An antibody Fv against the delta subunit of 2-oxoglutarate ferredoxin oxidoreductase

An arginine, long and positively charged, sits on a helix amid leucines and a phenylalanine, with loops on either side. It marks a site on the delta subunit of a bacterial 2-oxoglutarate ferredoxin oxidoreductase, our target.

Target sequence: MSAKRFNVIIDQERCKGCGLCLRFCPASILKIDTEKLNKKGYHPSSVIKMERCLGCGNCSVVCPDAAITIQLLEGKEGGGYE

Starting antibody Fv: VH: EVKLHQSGAELVNPGASVKISCKAPGYTFEYQYTEWVKQRPGHGLEWIGEILPSNGRINYNEKFKDKATFTADTSSNTAYMQLSSLTSDDSAVYYCAKISIIYWGQGTTVTVSS VL: DIELTQSPSSMYASLGERVTITCKASQDVRKFVNWFQQKPGKSPKTLIYHTNRLQDGVPSRFSGSGSGQDYSLIISSLEFEDMGIYYCLQLSILSVTFGGGTKLELK

A model of the two together, with the target as the first chain:
């Protein structure tokens, strides 16, 4: 495998739908999901093109609700160097 | 490929208002901030502010909060910026941009007659 | 406000030369830096986003690097169509600012 893959995990119950993660995503893989409503009454952020995630971490850093985690799915041989 | 199409050039009198449009592809419009930028010769580029069409969230550069007003129409995939109380300092090229300011519109020239 | 200082403000270079343009931010901008080119009378054209990501359709002779406060745009081998003005910009929370530009002219 030549390309790293990433999983963007959004705690949709924490998300208040502010859209900052969308602003800072250069791959444009996030949306405010108007078809979902969390228990607090917000439309949360959802991932629409997971395979395009660059692993930059921008969305996690800027999220005021601490709702987003970036997970590396495919490690390199030998593990943990990054 | 995101193509942004802005409304045409405007020649306006001092004190008037002008409304500039920016149409984006539907798949990029609702969930991406529309950014607005001013460019004047000798003054470089200045960020005016942004709107997120999906929920109407607006952030202004403080310099422009009394000059610019943003709206968005998701049914037409079009964002608008209105500039009010025009003076010669408002003569500039205005751009819209989207997706972390990666994609730029073609620009709208506003000329305020003296 | 986060200030961006571009260097040089203008330069002359020959075809085939390696060109480096720098952008220094007044504080850490966490790699949220884009580079774009603008030709006279034309709209901006993004070359590089997020420090080092090449925009689709941009020749591979363009590259970017940097972190923290210090960022660079590199043209590995200058071509005639590369003449124009180059700008950096940064995106931070609630702020976007632009460098002053670098005019690139053929020697």
């Amino acid at each position: 495998m030549s390309a790293k893959r990433f999983n963007v995990i959004i705690d949709q119950e924490r998300c208040k739908g502010c859209g900052l993660c969308l602003r800072f995503c250069p791959a444009s893989i996030l949306k405010i999901d108007t078809e979902k409503l969390n228990k607090k009454g917000y439309h949360p952020s959802s991932v629409i093109k997971m395979e395009r995630c660059l692993g930059c971490g921008n969305c996690s850093v800027v999220c005021p609700d601490a709702a987003i985690t970036i997970q590396l799915l495919e490690g390199k041989e030998g593990g943990g160097y990054e | 490929e995101v193509k942004l199409h802005q409304s045409g050039a405007e020649l306006v009198n001092p004190g008037a208002s002008v409304k500039i449009s920016c149409k984006a592809p539907g798949y990029t419009f609702e969930y991406q901030y529309t950014e607005w930028v001013k460019q004047r010769p000798g003054h470089g580029l200045e960020w005016i502010g942004e709107i997120l069409p999906s929920n109407g969230r607006i952030n202004y550069n403080e310099k422009f909060k009394d000059k610019a007003t943003f709206t968005a129409d998701t049914s037409s995939n079009t964002a608008y910026m209105q500039l009010s109380s025009l003076t010669s300092d408002d003569s500039a090229v205005y751009y819209c941009a989207k997706i972390s300011i990666i994609y730029w519109g073609q620009g709208t020239t506003v000329t305020v007659s003296s | 406000d986060i200030e961006l200082t571009q260097s040089p403000s203008s330069m002359y270079a020959s075809l085939g030369e390696r060109v480096t343009i720098t952008c220094k931010a007044s504080q850490d901008v966490r790699k949220f830096v884009n580079w774009f080119q603008q030709k006279p009378g034309k709209s901006p054209k993004t070359l590089i986003y997020h420090t080092n990501r090449l925009q689709d359709g941009v020749p591979s002779r363009f590259s970017g690097s940097g972190s923290g406060q210090d960022y660079s745009l590199i043209i590995s081998s200058l071509e005639f169509e590369d003449m124009g003005i180059y700008y950096c910009l940064q995106l931070s929370i609630l702020s976007v600012t632009f460098g002053g530009g670098t005019k690139l002219e053929l020697k």

All structures and changes in binding here come from computation, not experiment. Binder residues carry H: (heavy chain) or L: (light chain), target residues have no prefix, and numbering is sequential along each chain. Each trial modifies the current lead and is compared with it. The starting design, our first lead, cannot be placed reliably on the target.

Trial 1 makes H:Tyr33Leu + L:Leu94Gly in CDR-H1 and CDR-L3, where neither residue has known contacts. The variant is a poorer predicted binder. Its placement is also uncertain, so contacts offer no explanation.

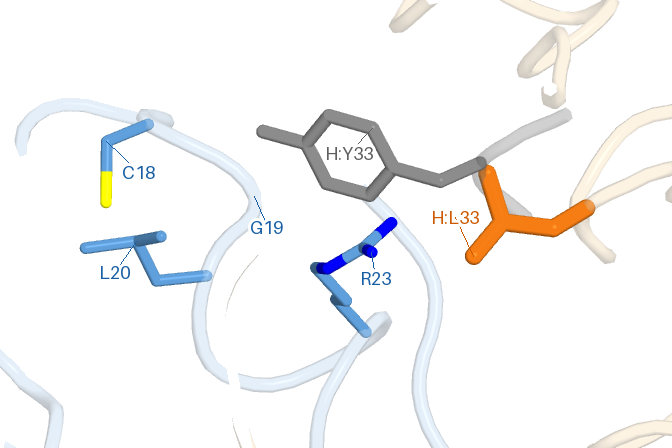
H:Tyr33Leu with target Cys18, Gly19 and Arg23; close-ups show the old side chain gray, the new one orange and target residues blue. Only one of the repeated predictions is pictured each time, with dashes for its possible hydrogen bonds; the text goes by what most predictions agree on, which may be fewer bonds.

Trial 2 tries H:Tyr31Arg + L:Ser92Leu in the same loops, again without contacts to go on. It is expected to be a weaker binder, and no dependable pose emerges to say why.

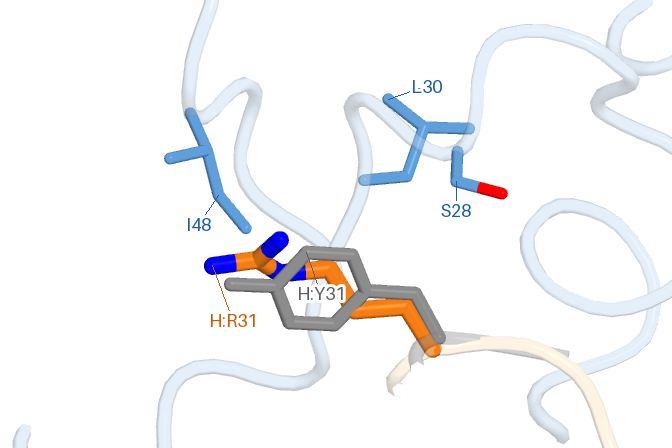
H:Tyr31Arg with target Ser28, Leu30 and Ile48, the old binder overlaid on the new pose.

Trial 3 changes two CDR-L3 residues whose partners are unknown, L:Leu91Met + L:Ser95Trp. Predicted binding is about the same. The pose stays unresolved, and the starting design remains the lead.

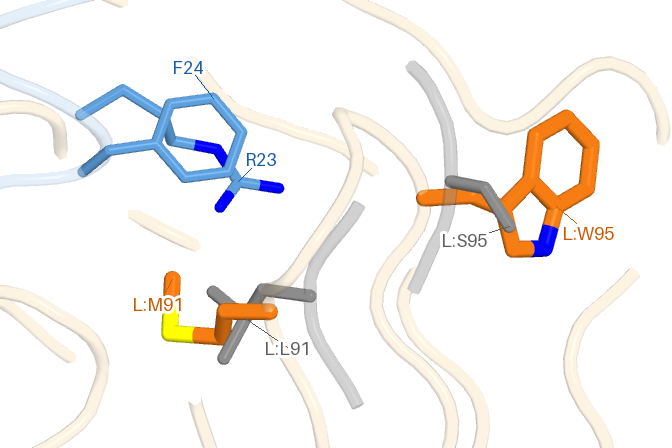
L:Leu91Met + L:Ser95Trp with target Arg23 and Phe24.

Trial 4 combines H:Tyr31Asp + H:Ile102Gln, in CDR-H1 and CDR-H3, neither with established contacts. The result is a better predicted binder and becomes the current lead. A credible pose appears: H:Asp31 rests against Lys31 and hydrogen-bonds to the Ile32 backbone, while H:Gln102 bonds to the Pro26 backbone. A short acid plausibly suits the lysine's neighborhood, though either replacement could be responsible.

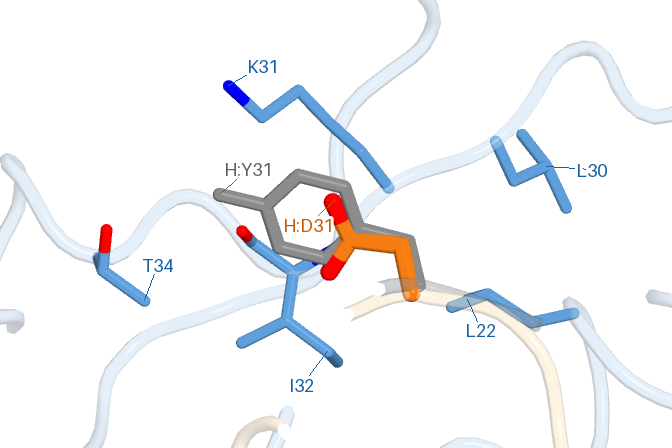
H:Tyr31Asp with target Leu22, Lys31 and Ile32.

Trial 5 is H:Ser54Glu + L:Arg53Gly. The serine, in CDR-H2, grazes Ile32, and the arginine, in CDR-L2, lies against Leu54. The variant is expected to be a much weaker binder. Its pose becomes unreliable, perhaps because glutamate fits badly beside Ile32 or glycine gives up the arginine's contact.

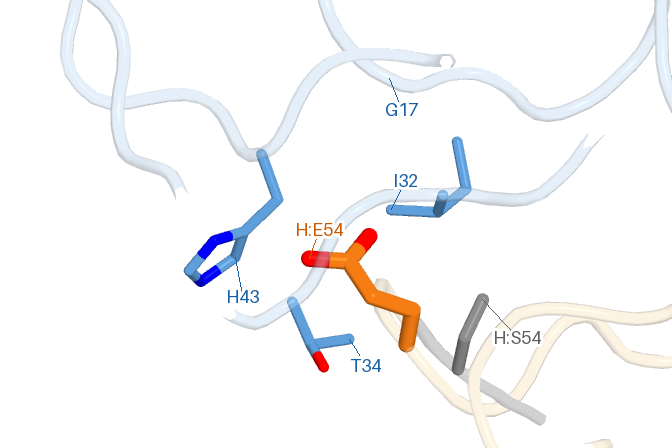
H:Ser54Glu with target Gly17, Ile32 and Thr34.

Trial 6 makes H:Asp31Tyr + L:Ser92Asp. The aspartate engages Lys31 and Ile32, and the serine's backbone bonds to Arg23. A poorer predicted binder results. With tyrosine restored the placement is uncertain again, which hints that H:Asp31 matters, although the light-chain change may contribute.

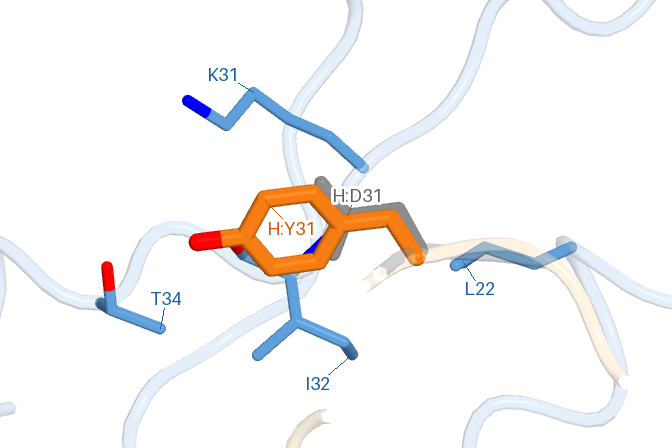
H:Asp31Tyr with target Lys31 and Ile32, the variant overlaid on the earlier design's pose.

Trial 7, H:Gln102Gly + L:Ser92Gly, alters the residues bonded to Pro26 and Arg23. This design is expected to be a stronger binder and takes over as the current lead. H:Gly102 makes no lasting contact, so the glutamine's bond appears dispensable. L:Gly92 keeps the backbone bond, which needs no side chain. L:Leu91 now meets Arg23 while H:Ser100 loses its bond there, suggesting the loops resettle.

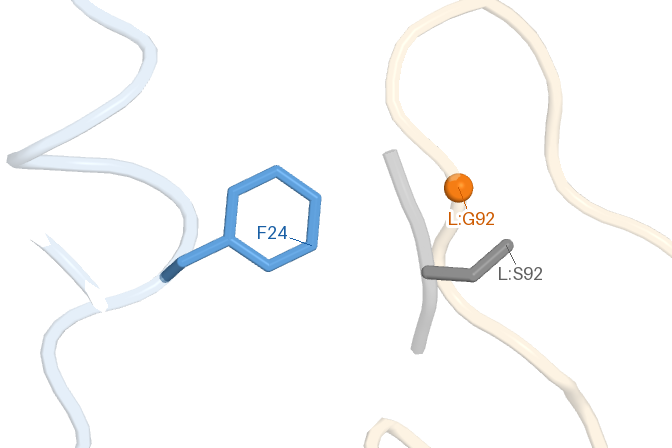
L:Ser92Gly with target Phe24.

Trial 8 brings H:Leu52Trp + L:Arg30Glu. The CDR-H2 leucine lightly touches Cys18, Gly19, Leu22 and Ile32, and the CDR-L1 arginine skims Val61. It is a far poorer predicted binder. No reliable pose survives; tryptophan may be too bulky, or the charge reversal may hurt.

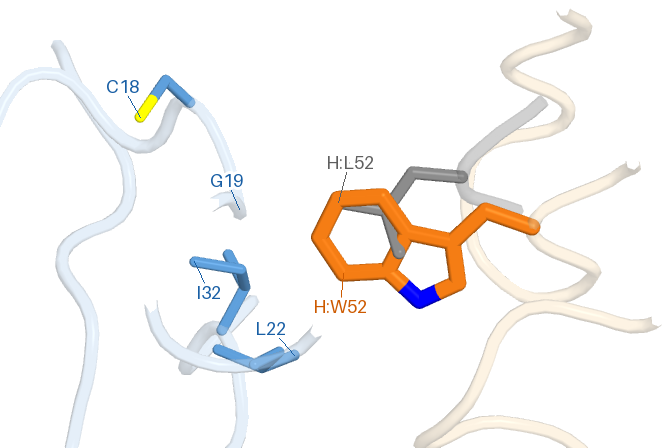
H:Leu52Trp with target Cys18, Gly19, Leu22 and Ile32.

Trial 9 makes H:Asp31Gly + L:Ile93Val. The aspartate sits against Leu22 and Lys31 while bonding to Ile32, and the isoleucine covers Leu20 and Phe24. The pair is expected to give a weaker binder. Glycine only brushes Leu22, valine shows just a backbone bond to Arg23, and the H:Glu35 salt bridge to Arg23 disappears. Both smaller residues probably surrender useful packing.

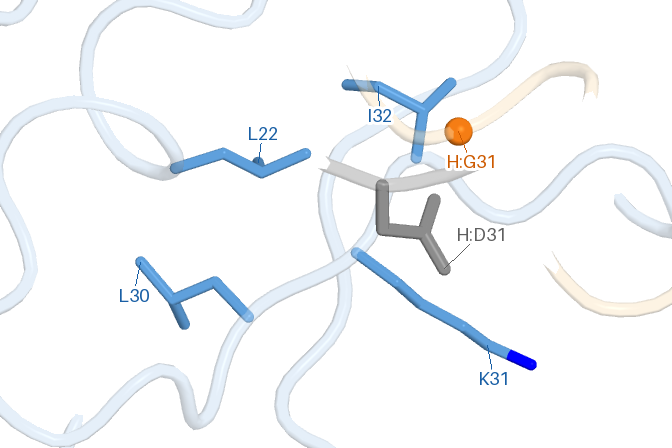
H:Asp31Gly with target Leu22, Lys31 and Ile32.

Trial 10, H:Asp31Thr + H:Ser54Arg, changes two residues that contact Ile32. The variant is a poorer predicted binder. Threonine moves to Ser28 and Leu30, and arginine to Thr34. H:Gln32 and H:Arg57 gain hydrogen bonds, but these apparently do not make up for leaving Lys31 and Ile32.

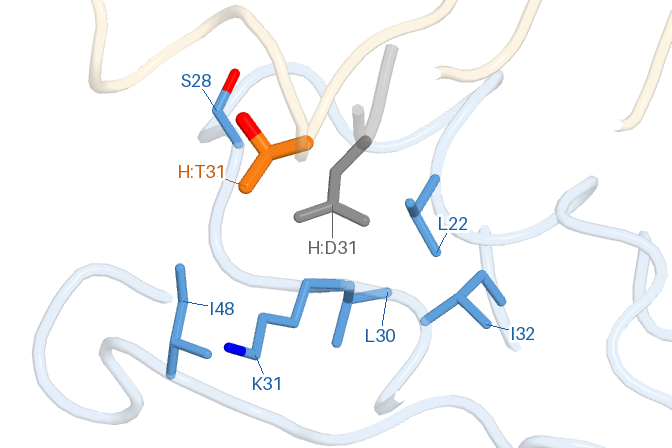
H:Asp31Thr with target Ser28, Leu30, Lys31 and Ile32.

Trial 11 tests H:Leu52Phe + H:Asn55Asp in CDR-H2, where the leucine makes only light contacts and the asparagine bonds to the Gly17 backbone. A weaker binder is expected. Phenylalanine presses on Gly19 and Ile32, but H:Asp31 and H:Ser54 lose their hold on Ile32, as if displaced. Aspartate lacks asparagine's side-chain hydrogen donor, which may explain why the Gly17 bond goes.

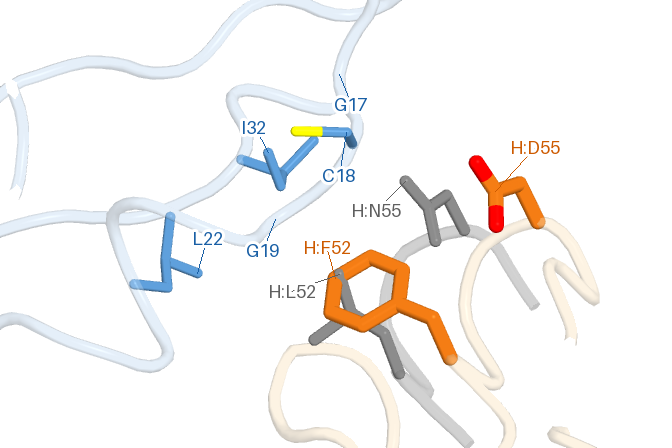
H:Leu52Phe + H:Asn55Asp with target Gly17, Gly19 and Ile32.

Trial 12 is H:Tyr33Leu + L:Leu91Lys. The tyrosine bonds to the Cys18 backbone and lies on Gly19 and Arg23; the leucine contacts Arg23 and Phe24. This is a poorer predicted binder. H:Leu33 retains only Arg23, and the lysine brings positive charge close to that arginine, a likely repulsion. Despite new contacts elsewhere, the H:Glu35 salt bridge and H:Asp31 bond are lost.

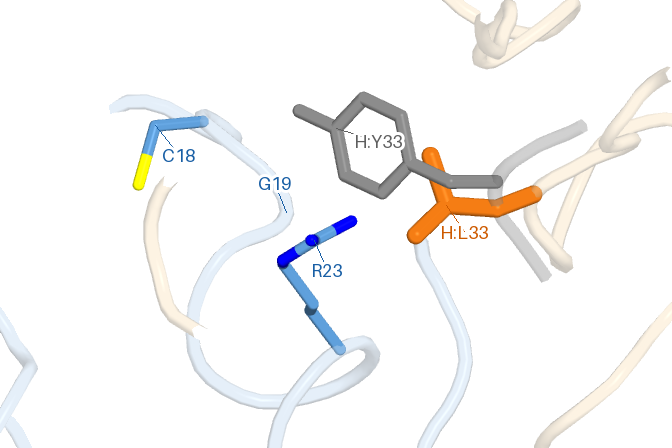
H:Tyr33Leu with target Cys18, Gly19 and Arg23.

Trial 13 makes L:Arg30Tyr + L:Gly92Glu, where the arginine just reaches Val61 and the glycine's backbone bonds to Arg23. The design is expected to be a much weaker binder. Its pose is uncertain, leaving the cause open, though position 92 may have little room for glutamate.

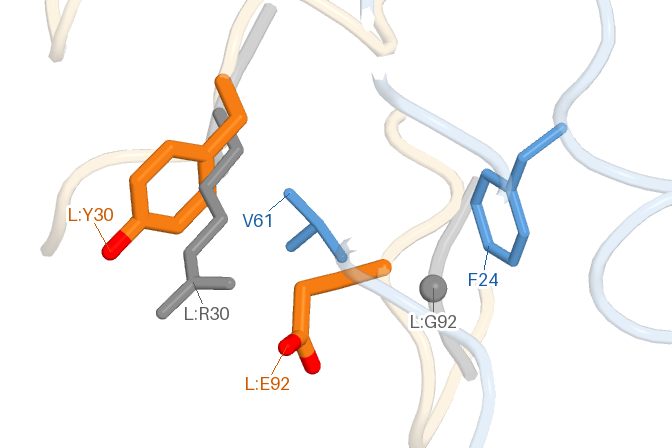
L:Arg30Tyr + L:Gly92Glu with target Phe24 and Val61.

Trial 14 applies L:Leu91Ser + L:Ser95Glu. The leucine lies against Arg23 and Phe24, and the serine hardly reaches Arg23. The variant is a far better predicted binder and becomes the current lead. L:Ser91 bonds to Arg23 through its backbone, while L:Glu95 remains marginal. Arg23 loses its H:Glu35 salt bridge and settles against H:Glu50, and H:Tyr33 shifts its bond from Cys18 to Gly19 and picks up Leu22. Serine may make room for the arginine and glutamate may attract it, but their shares cannot be separated.

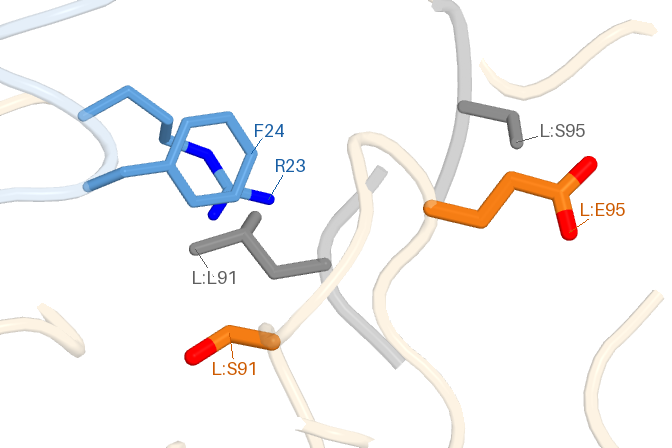
L:Leu91Ser + L:Ser95Glu with target Arg23 and Phe24.

Trial 15 is H:Asp31Tyr + H:Arg57Leu. The aspartate holds Leu22, Lys31 and Ile32; the CDR-H2 arginine bonds to the Cys18 backbone and leans on Leu20. The outcome is a much poorer predicted binder. The pose is again unreliable, plausibly because two polar anchors go at once.

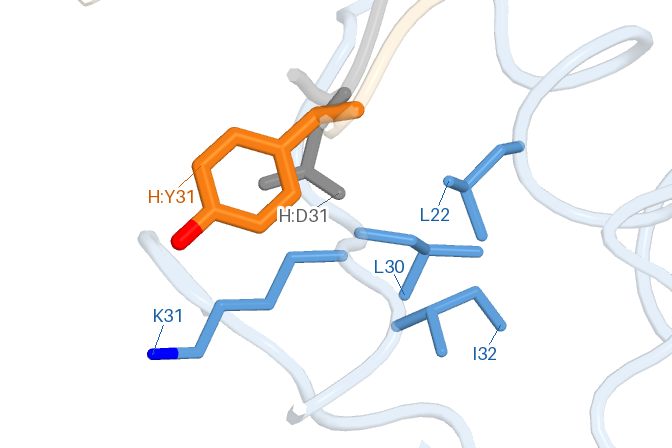
H:Asp31Tyr with target Leu22, Lys31 and Ile32.

Trial 16 makes H:Tyr33Phe + L:Arg53Lys. The tyrosine bonds to the Gly19 backbone and contacts Leu22 and Arg23, while the arginine bonds to the Pro26 backbone. It is expected to be a weaker binder. Lysine preserves its bond, but phenylalanine, though touching Gly19 and Arg23, loses the hydrogen bond and Leu22. The missing hydroxyl is the likelier cause.

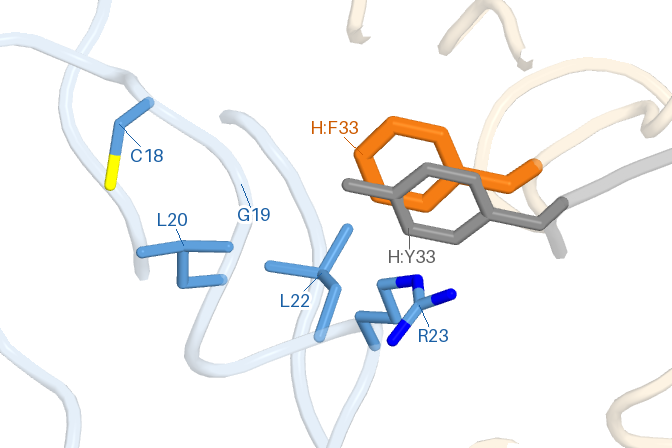
H:Tyr33Phe with target Gly19, Leu22 and Arg23.

Trial 17 pairs H:Tyr33Phe + H:Arg57Lys, changing the residues bonded to Gly19 and Cys18. It is a poorer predicted binder. Lysine rests on Gly17 and Cys18 without bonding, and phenylalanine behaves as before. In both phenylalanine variants L:Leu94 also leaves Phe24, which supports a role for the hydroxyl without isolating it.

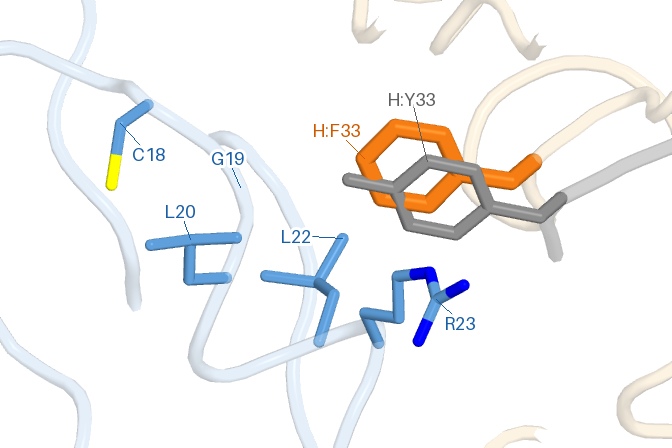
H:Tyr33Phe with target Cys18, Gly19, Leu22 and Arg23.

Trial 18 tries H:Asp31Ser + H:Ser54Gln. The aspartate engages Leu22, Lys31 and Ile32, and the serine touches Ile32. A much weaker binder is expected. Glutamine keeps that contact and adds a bond to the Ile32 backbone, but H:Ser31 only grazes Leu22, Leu30 and Lys31. The new bond seemingly cannot substitute for the aspartate's fit and charge.

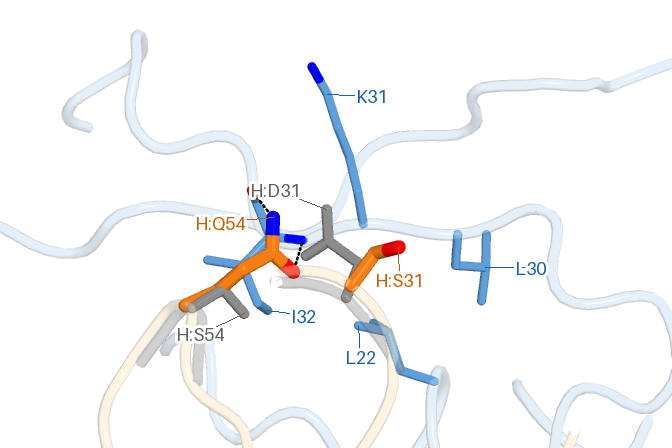
H:Asp31Ser + H:Ser54Gln with target Leu22, Lys31 and Ile32.

The best design comes from trial 14 and carries H:Tyr31Asp + H:Ile102Gly + L:Leu91Ser + L:Ser92Gly + L:Ser95Glu. It is a far better predicted binder than the start, with a confidently modelled interface.

Final sequence: VH: EVKLHQSGAELVNPGASVKISCKAPGYTFEDQYTEWVKQRPGHGLEWIGEILPSNGRINYNEKFKDKATFTADTSSNTAYMQLSSLTSDDSAVYYCAKISIGYWGQGTTVTVSS VL: DIELTQSPSSMYASLGERVTITCKASQDVRKFVNWFQQKPGKSPKTLIYHTNRLQDGVPSRFSGSGSGQDYSLIISSLEFEDMGIYYCLQSGILEVTFGGGTKLELK

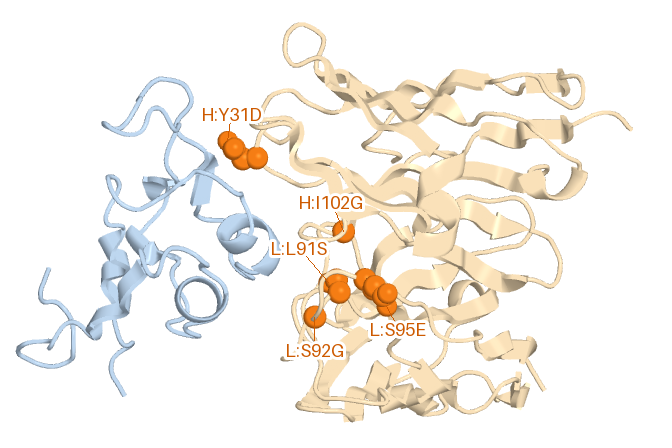
The final complex, with the target pale blue, the binder pale orange and side chains that differ from the start as orange spheres.

The predictions favor a binder built around Arg23, with a salt bridge from H:Glu50, packing from H:Tyr33, and backbone bonds from L:Ser91, L:Ile93 and L:Leu94. Small residues at L:91 and L:92 and an acid at L:95 accompany that arrangement. The target's exposed backbone calls for polar partners: H:Asp31 at Ile32, beside Lys31; the H:Tyr33 hydroxyl at Gly19; H:Asn55 and H:Arg57 at Gly17 and Cys18; and L:Arg53 at Pro26. Nonpolar surfaces want packing, with H:Leu52 on Leu22, L:Leu94 on Leu20 and Phe24, and L:Phe32 on Phe24 and Pro26.

With the caution that every replacement was tested in a pair, the predictions argue against giving up H:Asp31 or H:Tyr33, putting aromatics at H:52, lengthening H:Ser54, adding acids at L:92, or bringing positive charge close to Arg23.